Tuning a nanobody against an ester cyclase

One lysine stands out in this site on an Actinomycetes ester cyclase, a positive charge on a strand amid largely hydrophobic neighbors. The binder is a nanobody. All structures and binding changes here come from computer prediction, with nothing measured in the lab.

Target: MSGPAEAVSTRNAEVVRRYLRVFETRNVAELVAEDVLVHGATSHVRGRHHPEQAVLTPGLSNCRVQVDDFFAAADRVSVACTLTYTHDRSGKDLTMSGLKSYRLHDGRVVEFWGETDLYGMLRQAGLLPEQIPSF

Starting binder: EVQLVESGGGLVQPGGSLRLSCTTSTSLFSLLNMGWYRQAPGKQRELVASINGYGITYYADSMKGRFTISRDNARNTVFLEMNNLTTEDTAVYYCNAVLWLFDVILGEYWGQGTQVTVSS

Predicted structure:
């Protein structure tokens, strides 16, 4: 039987489903808090302008997102996805797996983490050096 | 490592104009979301404007119409043109760069700041 907590997590899930299409829709202001905290590997940035300006890297277009797994509970949403891009020069599709985690408040994303397989995509595009540096 | 060098600050009368510049030598410039922030004494640092590698701009609401951000990728430089300045624009202005690929942040970098003082 659903209750207030389930209704909140259902709404949160819908917000994130819409946000996953941001490279297509550019719809950030409705879905993301003005002071959102966005995490990176070694740094964090604050402000909705960051995701609003997150466009495809030059030379890539036509981002499509396939949701592979999805979990929403309380104020959190977790997503496993596959992103597909067109490589403009070659016309070939490139793919990148992603793991993303979102925290929401009042129906807006207030904090998120995203990890994506950039190495795999660069390999598909032929942009990696032949030698991996030793550690 | 990305290093940012600001210039163009100074003293100006109300109603005047200034052009700030921020230059870096990194080969990654086209991947940087460049921005200008400011911090007045006793206040929190706030966004003024930002511009991504495609030239898509964002302005804080209070800055619209008076300030223009632009970039010159050939010179690895971002600019902030500030017009109709008032004493409330007095602050240290900081260049910011975020190395942003898709939804992955690889780094954030700050300049040392340049002082803008608006007084009669």
């Amino acid at each position: 039987m659903s209750g207030p907590a389930e209704a909140v997590s259902t709404r949160n899930a819908e917000v994130v489903r819409r946000y996953l299409r941001v490279f297509e829709t550019r719809n950030v202001a409705e879905l993301v808090a003005e002071d959102v905290l966005v995490h990176g590997a070694t740094s964090h940035v604050r402000g909705r302008h960051h995701p609003e300006q997150a466009v495809l890297t030059p030379g890539l277009s036509n981002c499509r997102v396939q949701v592979d797994d999805f979990f929403a509970a309380a104020d959190r949403v977790s997503v496993a996805c596959t992103l597909t891009y067109t490589h403009d020069r070659s016309g070939k599709d490139l793919t990148m797996s992603g793991l993303k985690s979102y925290r929401l408040h009042d129906g807006r994303v207030v904090e998120f983490w995203g990890e994506t397989d950039l190495y795999g995509m660069l390999r598909q595009a032929g942009l990696l050096p032949e030698q991996i540096p030793s550690f | 490592e990305v290093q940012l060098v600001e210039s163009g600050g100074g003293l100006v009368q109300p109603g005047g104009s200034l052009r700030l510049s921020c230059t870096t030598s990194t080969s990654l410039f086209s991947l940087l979301n460049m921005g200008w922030y400011r911090q007045a004494p006793g206040k929190q640092r706030e966004l003024v404007a930002s511009i991504n590698g495609y030239g898509i701009t964002y302005y804080a609401d209070s800055m619209k119409g008076r300030f223009t951000i632009s970039r010159d990728n050939a010179r690895n430089t971002v600019f902030l043109e500030m017009n109709n300045l008032t004493t409330e624009d007095t602050a240290v202005y900081y260049c910011n760069a975020v190395l942003w690929l898709f939804d992955v942040i690889l780094g954030e970098y700050w300049g040392q700041g340049t002082q803008v003082t608006v007084s009669s």

Numbering runs sequentially along each chain, without an antibody scheme. Mutated residues are always the binder's, and the residues they contact are the target's. Each trial is compared with the baseline, the best design so far.

Trial 1 combines Ile51Val and Asn52Asp in CDR2 with Gly107Asp in CDR3. Ile51 grazes Gln53, Asn52 packs on it and hydrogen bonds to its backbone, and Gly107 brushes Ser43. The variant is expected to fall short of the baseline. Val51 and Asp107 make only glancing contact, while Asp52 keeps the packing but loses the bond, possibly because a carboxylate lacks the amide's donor.

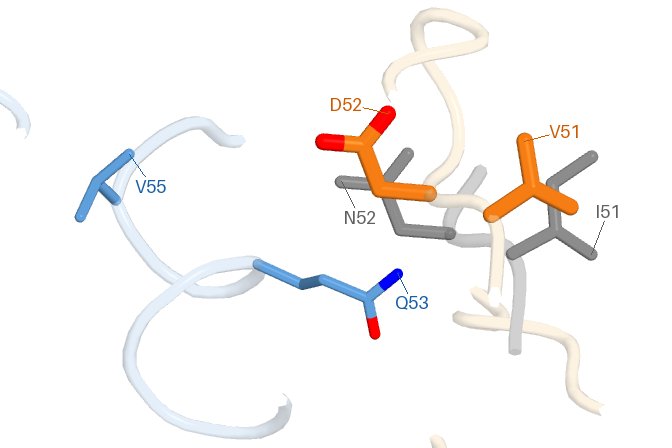
Asn52Asp and Ile51Val near Gln53 and Val55, with old side chains gray, new ones orange and target residues blue. The close-ups each come from a single predicted structure, whose polar contacts are dashed; a bond that most other predictions lack is treated as absent in the text.

Trial 2 pairs Tyr54His in CDR2 with Asp103Tyr in CDR3. Tyr54 lies along the loop from Val55 to Pro58, bonding to its backbone, and Asp103 forms a salt bridge with Lys100. With both mutations, the binder is predicted to bind much as before, so the baseline stays. His54 touches only Val55, and Tyr103 trades the bridge for packing on Phe23, which perhaps offsets the losses.

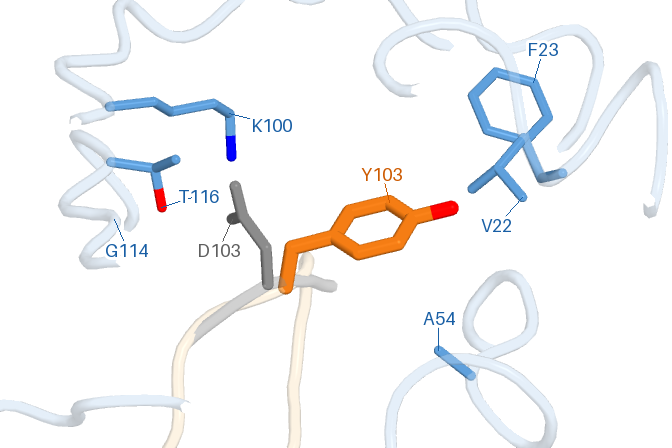
Asp103Tyr with target Phe23, Lys100 and Thr116.

Trial 3 makes Tyr58Asn, Asp103Glu and Val104Thr. Tyr58, in CDR2, rests on His49 and Glu52, Asp103 pairs with Lys100, and Val104 sits against Thr116. Should the binder carry all three, its predicted affinity rises, and this becomes the baseline. Asn58 retains only His49. The longer Glu103 keeps the salt bridge while reaching Phe23 and Leu83, and Thr104 hydrogen bonds to the side chain and backbone of Thr116. The binder's Phe102 also gains a backbone bond to Thr116, and its Trp100 reaches Phe112. CDR3 seems better seated, though no single mutation can take the credit.

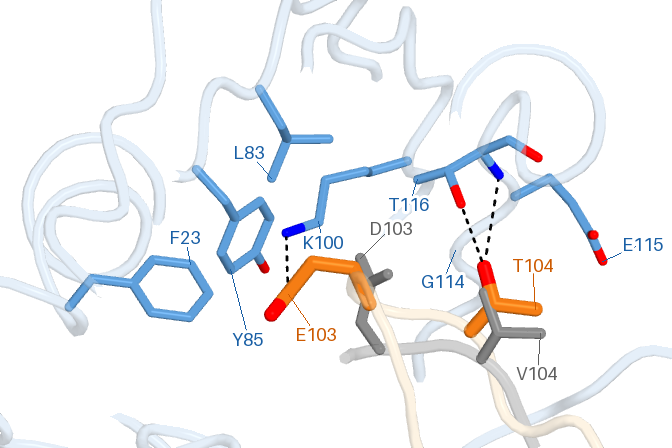
Asp103Glu and Val104Thr with target Phe23, Leu83, Lys100 and Thr116.

Trial 4 is Leu31Phe in CDR1, where the leucine leans on Pro58. Variant versus baseline: they are predicted to bind about the same, and the leucine stays. Phe31 touches Thr57 instead, apparently exchanging one loop contact for another.

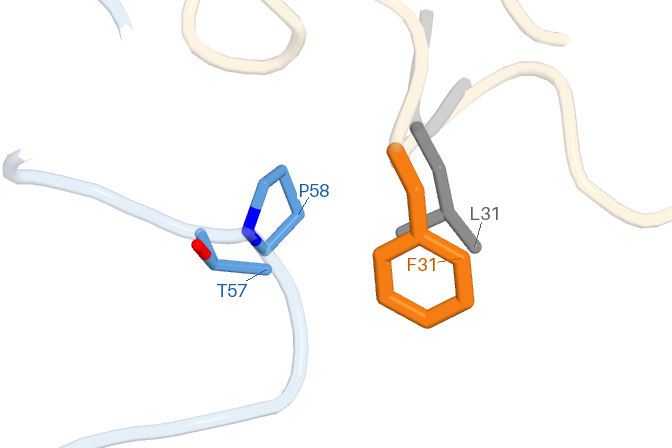
Leu31Phe beside target Thr57 and Pro58.

Trial 5 changes CDR3 with Phe102Leu and Ile105Lys. Phe102 nestles among Leu60, Tyr85, Met96, Leu118 and Met121, while Ile105 covers Val38, Gly40 and Val45 and shares a backbone bond with Ala41. The computed outcome is a decline in binding. Leu102 shifts toward Phe23, Cys63 and Leu83, keeping only Tyr85 and losing its bond to Thr116. Lys105 bonds to Gly40 and Ser43 but leaves Val38 and Ala41. The new polar contacts probably cannot repay the disrupted hydrophobic fit.

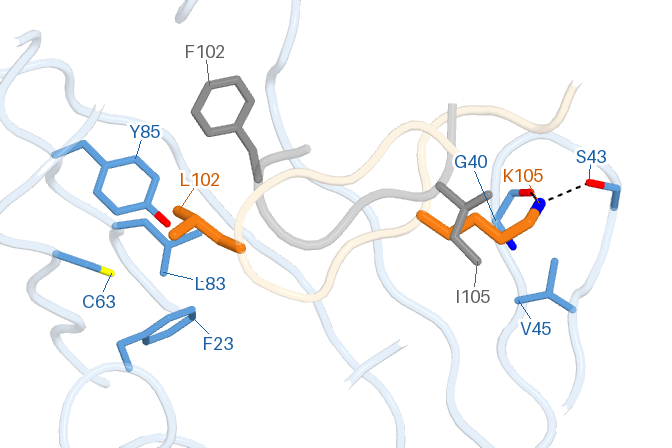
Ile105Lys and Phe102Leu with target Phe23, Gly40, Ser43, Leu83 and Tyr85.

Trial 6 brings Asn52Arg, Tyr54Asn and Leu106Pro. Asn52 holds Gln53, Tyr54 spans Leu56 to Pro58, and Leu106, in CDR3, meets Leu118. The variant is expected to fall far short of the baseline. The binder cannot be placed reliably, so there are no new contacts to interpret. A bulky arginine or a backbone-restricting proline could be responsible, but that is guesswork.

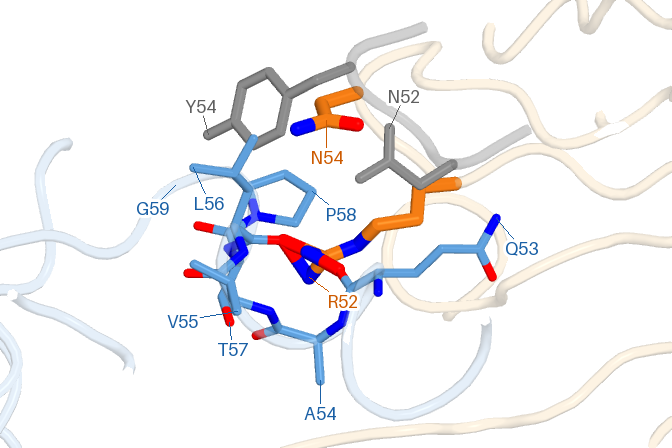
Tyr54Asn and Asn52Arg along the target stretch from Gln53 to Gly59.

Trial 7 is Trp100Tyr alone. This CDR3 tryptophan contacts Val38, His50, Pro51, Ala54 and Phe112. With tyrosine, the binder is predicted to bind less avidly. Tyr100 adds a hydrogen bond to His50 but packs only there and on Ala54, and the backbone bonds from binder residues 102 and 104 to Thr116 disappear. The larger indole likely both fills this space and positions the loop.

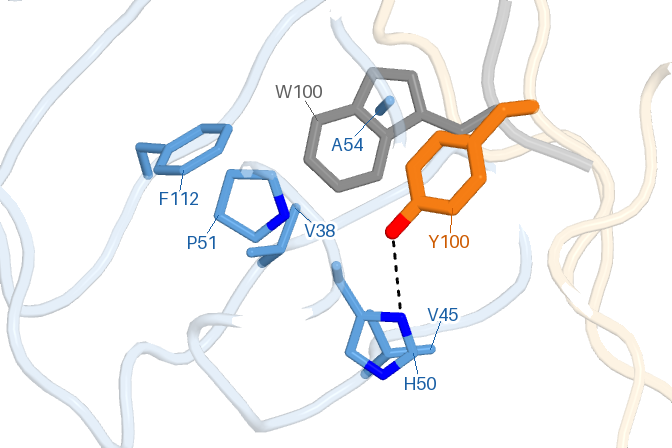
Trp100Tyr among target Val38, His50, Pro51, Ala54 and Phe112.

Trial 8 makes Thr104His, Ile105Glu and Gly107Gln. Thr104 bonds to Thr116, Ile105 lies over Val38, Gly40 and Val45, and Gly107 skims Ser43. With these mutations, predicted affinity falls. His104 turns to Glu115 and Leu118, Gln107 still only skims Ser43, and Glu105 finds no stable partner. A charge seems poorly suited to the valine patch.

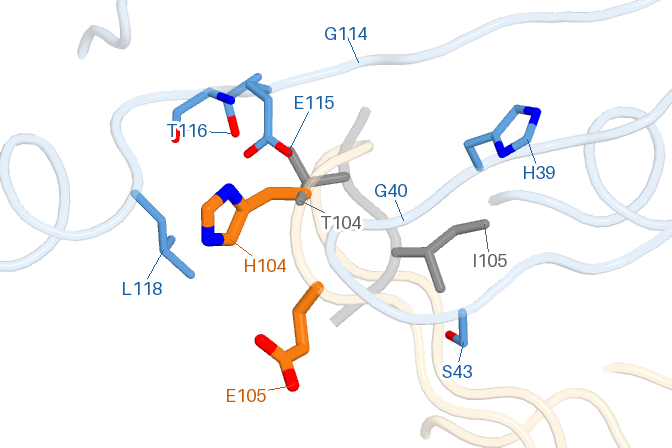
Thr104His and Ile105Glu with target Gly40, Glu115, Thr116 and Leu118.

Trial 9 combines Asn33Val in CDR1 with Ser50His and Tyr54Met in CDR2. Asn33 packs on Gln53, Ser50 hydrogen bonds to it, and Tyr54 covers Leu56 to Pro58. Against the baseline, the variant is predicted to bind much more weakly. Val33 still meets Gln53, Met54 keeps Leu56 and Pro58 but drops Thr57, and the binder's His50 presses on His49 and Gln53 without the bond. Crowding at binder position 50 may disturb the pose, since CDR3 also loses contacts.

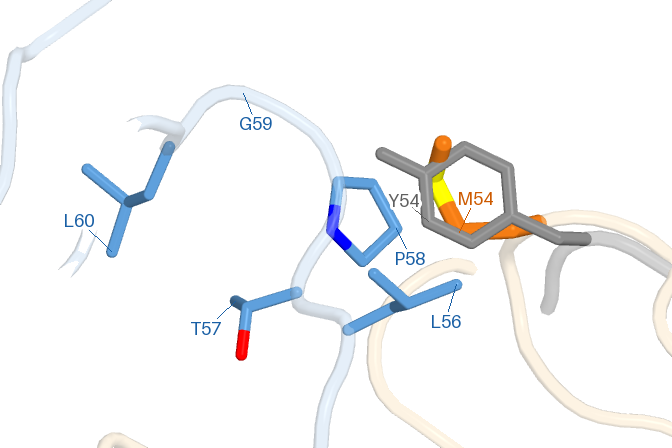
Tyr54Met beside target Leu56, Thr57 and Pro58.

Trial 10 pairs Asn33Leu with Thr104Ile, replacing a contact with Gln53 and the hydrogen bonds to Thr116. The modelled outcome is essentially no change, and neither mutation is kept. Leu33 touches His50 as well as Gln53, and Ile104 packs on Glu115 and Thr116. Added packing may be standing in for the threonine's bonds.

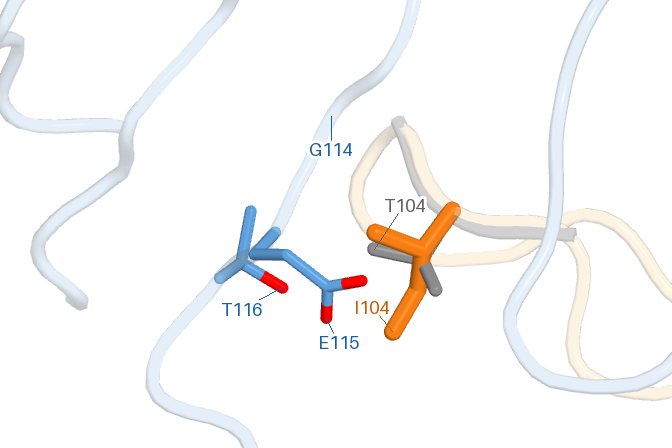
Thr104Ile with target Gly114, Glu115 and Thr116.

Trial 11 makes Asn52Ala and Leu101Tyr. Asn52 bonds to the Gln53 backbone, while Leu101, in CDR3, hardly reaches Thr57. The variant is expected to trail the baseline by a wide margin. Ala52 touches Gln53 without bonding. Tyr101 finds Leu118 and Leu122, but the binder's Trp100 loses Pro51 and Phe112. The missing bond and a displaced tryptophan are both plausible causes.

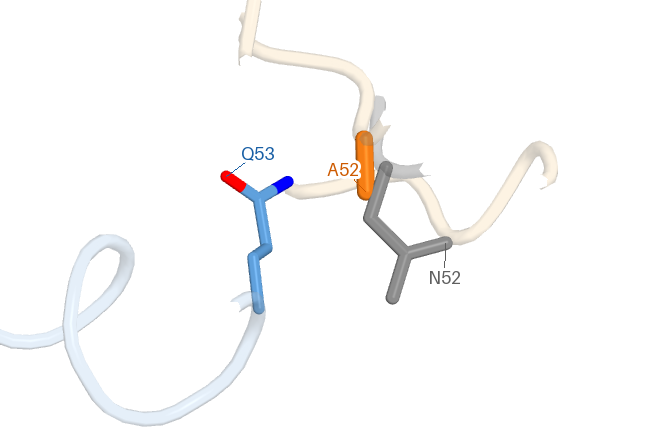
Asn52Ala next to target Gln53.

Trial 12 alters CDR3 with Leu101Val, Ile105Met and Glu108Asp. Leu101 grazes Thr57, Ile105 covers Val38, Gly40 and Val45, and Glu108 rests on Val45. This binder is predicted to hold the target less tightly. Val101 reaches Leu118, Met105 trades Val38 for His39 and His44, and Asp108 bonds to Ser43. Those gains may cost the loop its seating, as binder Trp100 leaves Phe112 and binder Phe102 loses its Thr116 bond.

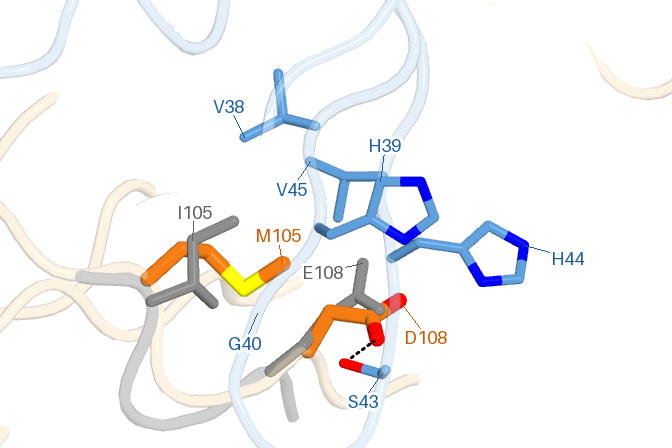
Ile105Met and Glu108Asp with target Val38, His39, Ser43, His44 and Val45.

Trial 13 is Glu108Val alone, where the glutamate lies against Val45 with no salt bridge. Should the binder carry it, predicted affinity rises, making this the baseline. Val108 packs on both Ser43 and Val45. A compact nonpolar group probably suits this surface better than an unpaired charge.

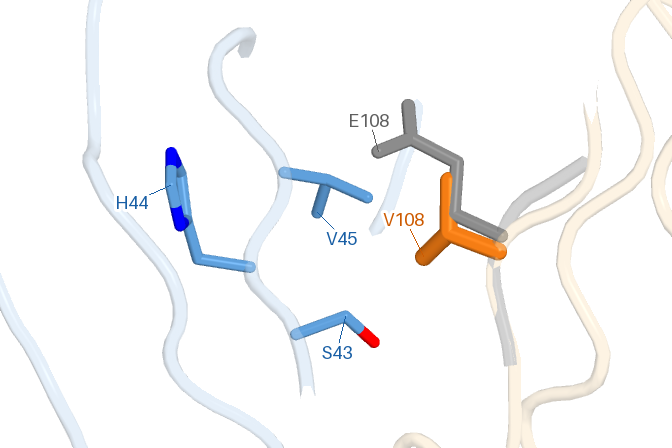
Glu108Val beside target Ser43, His44 and Val45.

Trial 14 pairs Tyr54Leu with Asn96Gln in CDR3. Tyr54 covers Leu56 to Pro58 and bonds to the Thr57 backbone, while Asn96 just brushes His50. Variant versus baseline: the variant is predicted to bind tighter, and both mutations carry forward. Leu54 keeps Leu56 and Pro58 without the bond, and Gln96 only grazes Val45 and His50. These contacts do not explain the gain.

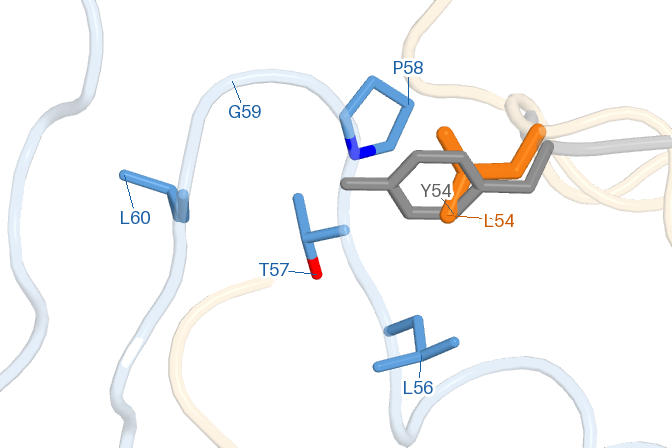
Tyr54Leu beside target Leu56, Thr57 and Pro58.

Trial 15 makes Leu54Phe, Trp100Leu and Thr104Val. Leu54 touches Leu56 and Pro58, Trp100 spans its pocket from Val38 to Phe112, and Thr104 bonds to Thr116. The computed outcome is a steep decline. Phe54 adds Thr57 and Val104 packs along Gly114 to Thr116, but Leu100 reaches only His50 and Ala54. That echoes the tyrosine variant, making the lost indole the leading suspect.

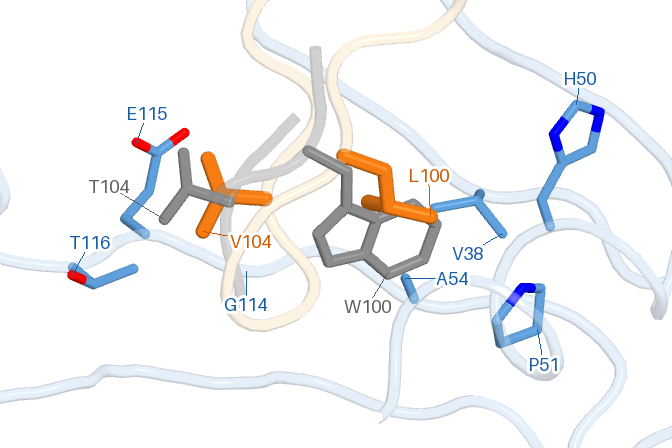
Trp100Leu and Thr104Val with target Val38, His50, Pro51, Ala54 and Thr116.

Trial 16 pairs Ser50Thr with Val108Leu. Ser50 now only grazes His49 and Gln53, and Val108 sits on Ser43 and Val45. The variant is expected to fall far below the baseline. Thr50 gains a hydrogen bond to Gln53 and Leu108 keeps the same partners, so the contacts offer no explanation. Either position may lack room for a larger side chain.

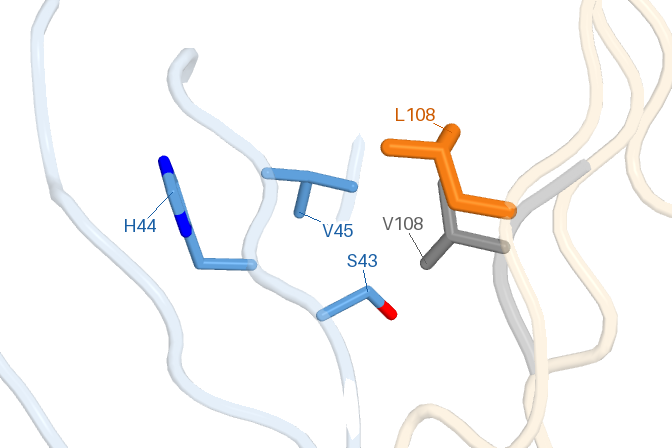
Val108Leu beside target Ser43, His44 and Val45.

The best design comes from trial 14 and carries Tyr54Leu, Tyr58Asn, Asn96Gln, Asp103Glu, Val104Thr and Glu108Val. It is predicted to bind far better than the start, with a confidently modelled interface.

Final binder: EVQLVESGGGLVQPGGSLRLSCTTSTSLFSLLNMGWYRQAPGKQRELVASINGLGITNYADSMKGRFTISRDNARNTVFLEMNNLTTEDTAVYYCQAVLWLFETILGVYWGQGTQVTVSS

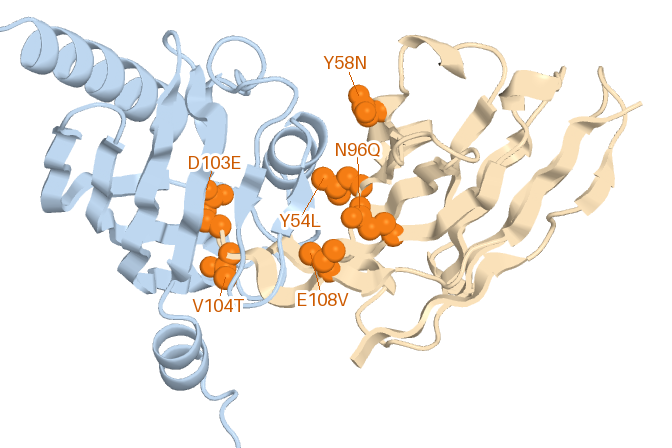
The whole final complex, with the target pale blue, the binder pale orange and side chains differing from the start as orange spheres.

For this target, the predictions favor an interface built around CDR3. They favor tryptophan at binder position 100, between His50 and Phe112, and phenylalanine at 102, in the hydrophobic cluster around Tyr85. Glutamate at 103 offers both packing and a salt bridge to the target's Lys100. Threonine at 104 bonds to Thr116, although isoleucine appears tolerable. Isoleucine at 105 and valine at 108 suit the surface formed by Val38 and Val45. In CDR2, the favored residues are a small serine at 50, asparagine at 52 to bond with the Gln53 backbone, and leucine at 54 against Leu56 and Pro58, while the binder's framework Tyr37 and Leu47 meet His49.

The clearest thing to avoid is shrinking the binder's Trp100. Designs that replace Asn52, enlarge Ser50, shrink Phe102 or put a charge at 105 also fare worse in the predictions, though always alongside other mutations. An extra hydrogen bond is a poor reason to accept a mutation that loosens the hydrophobic fit.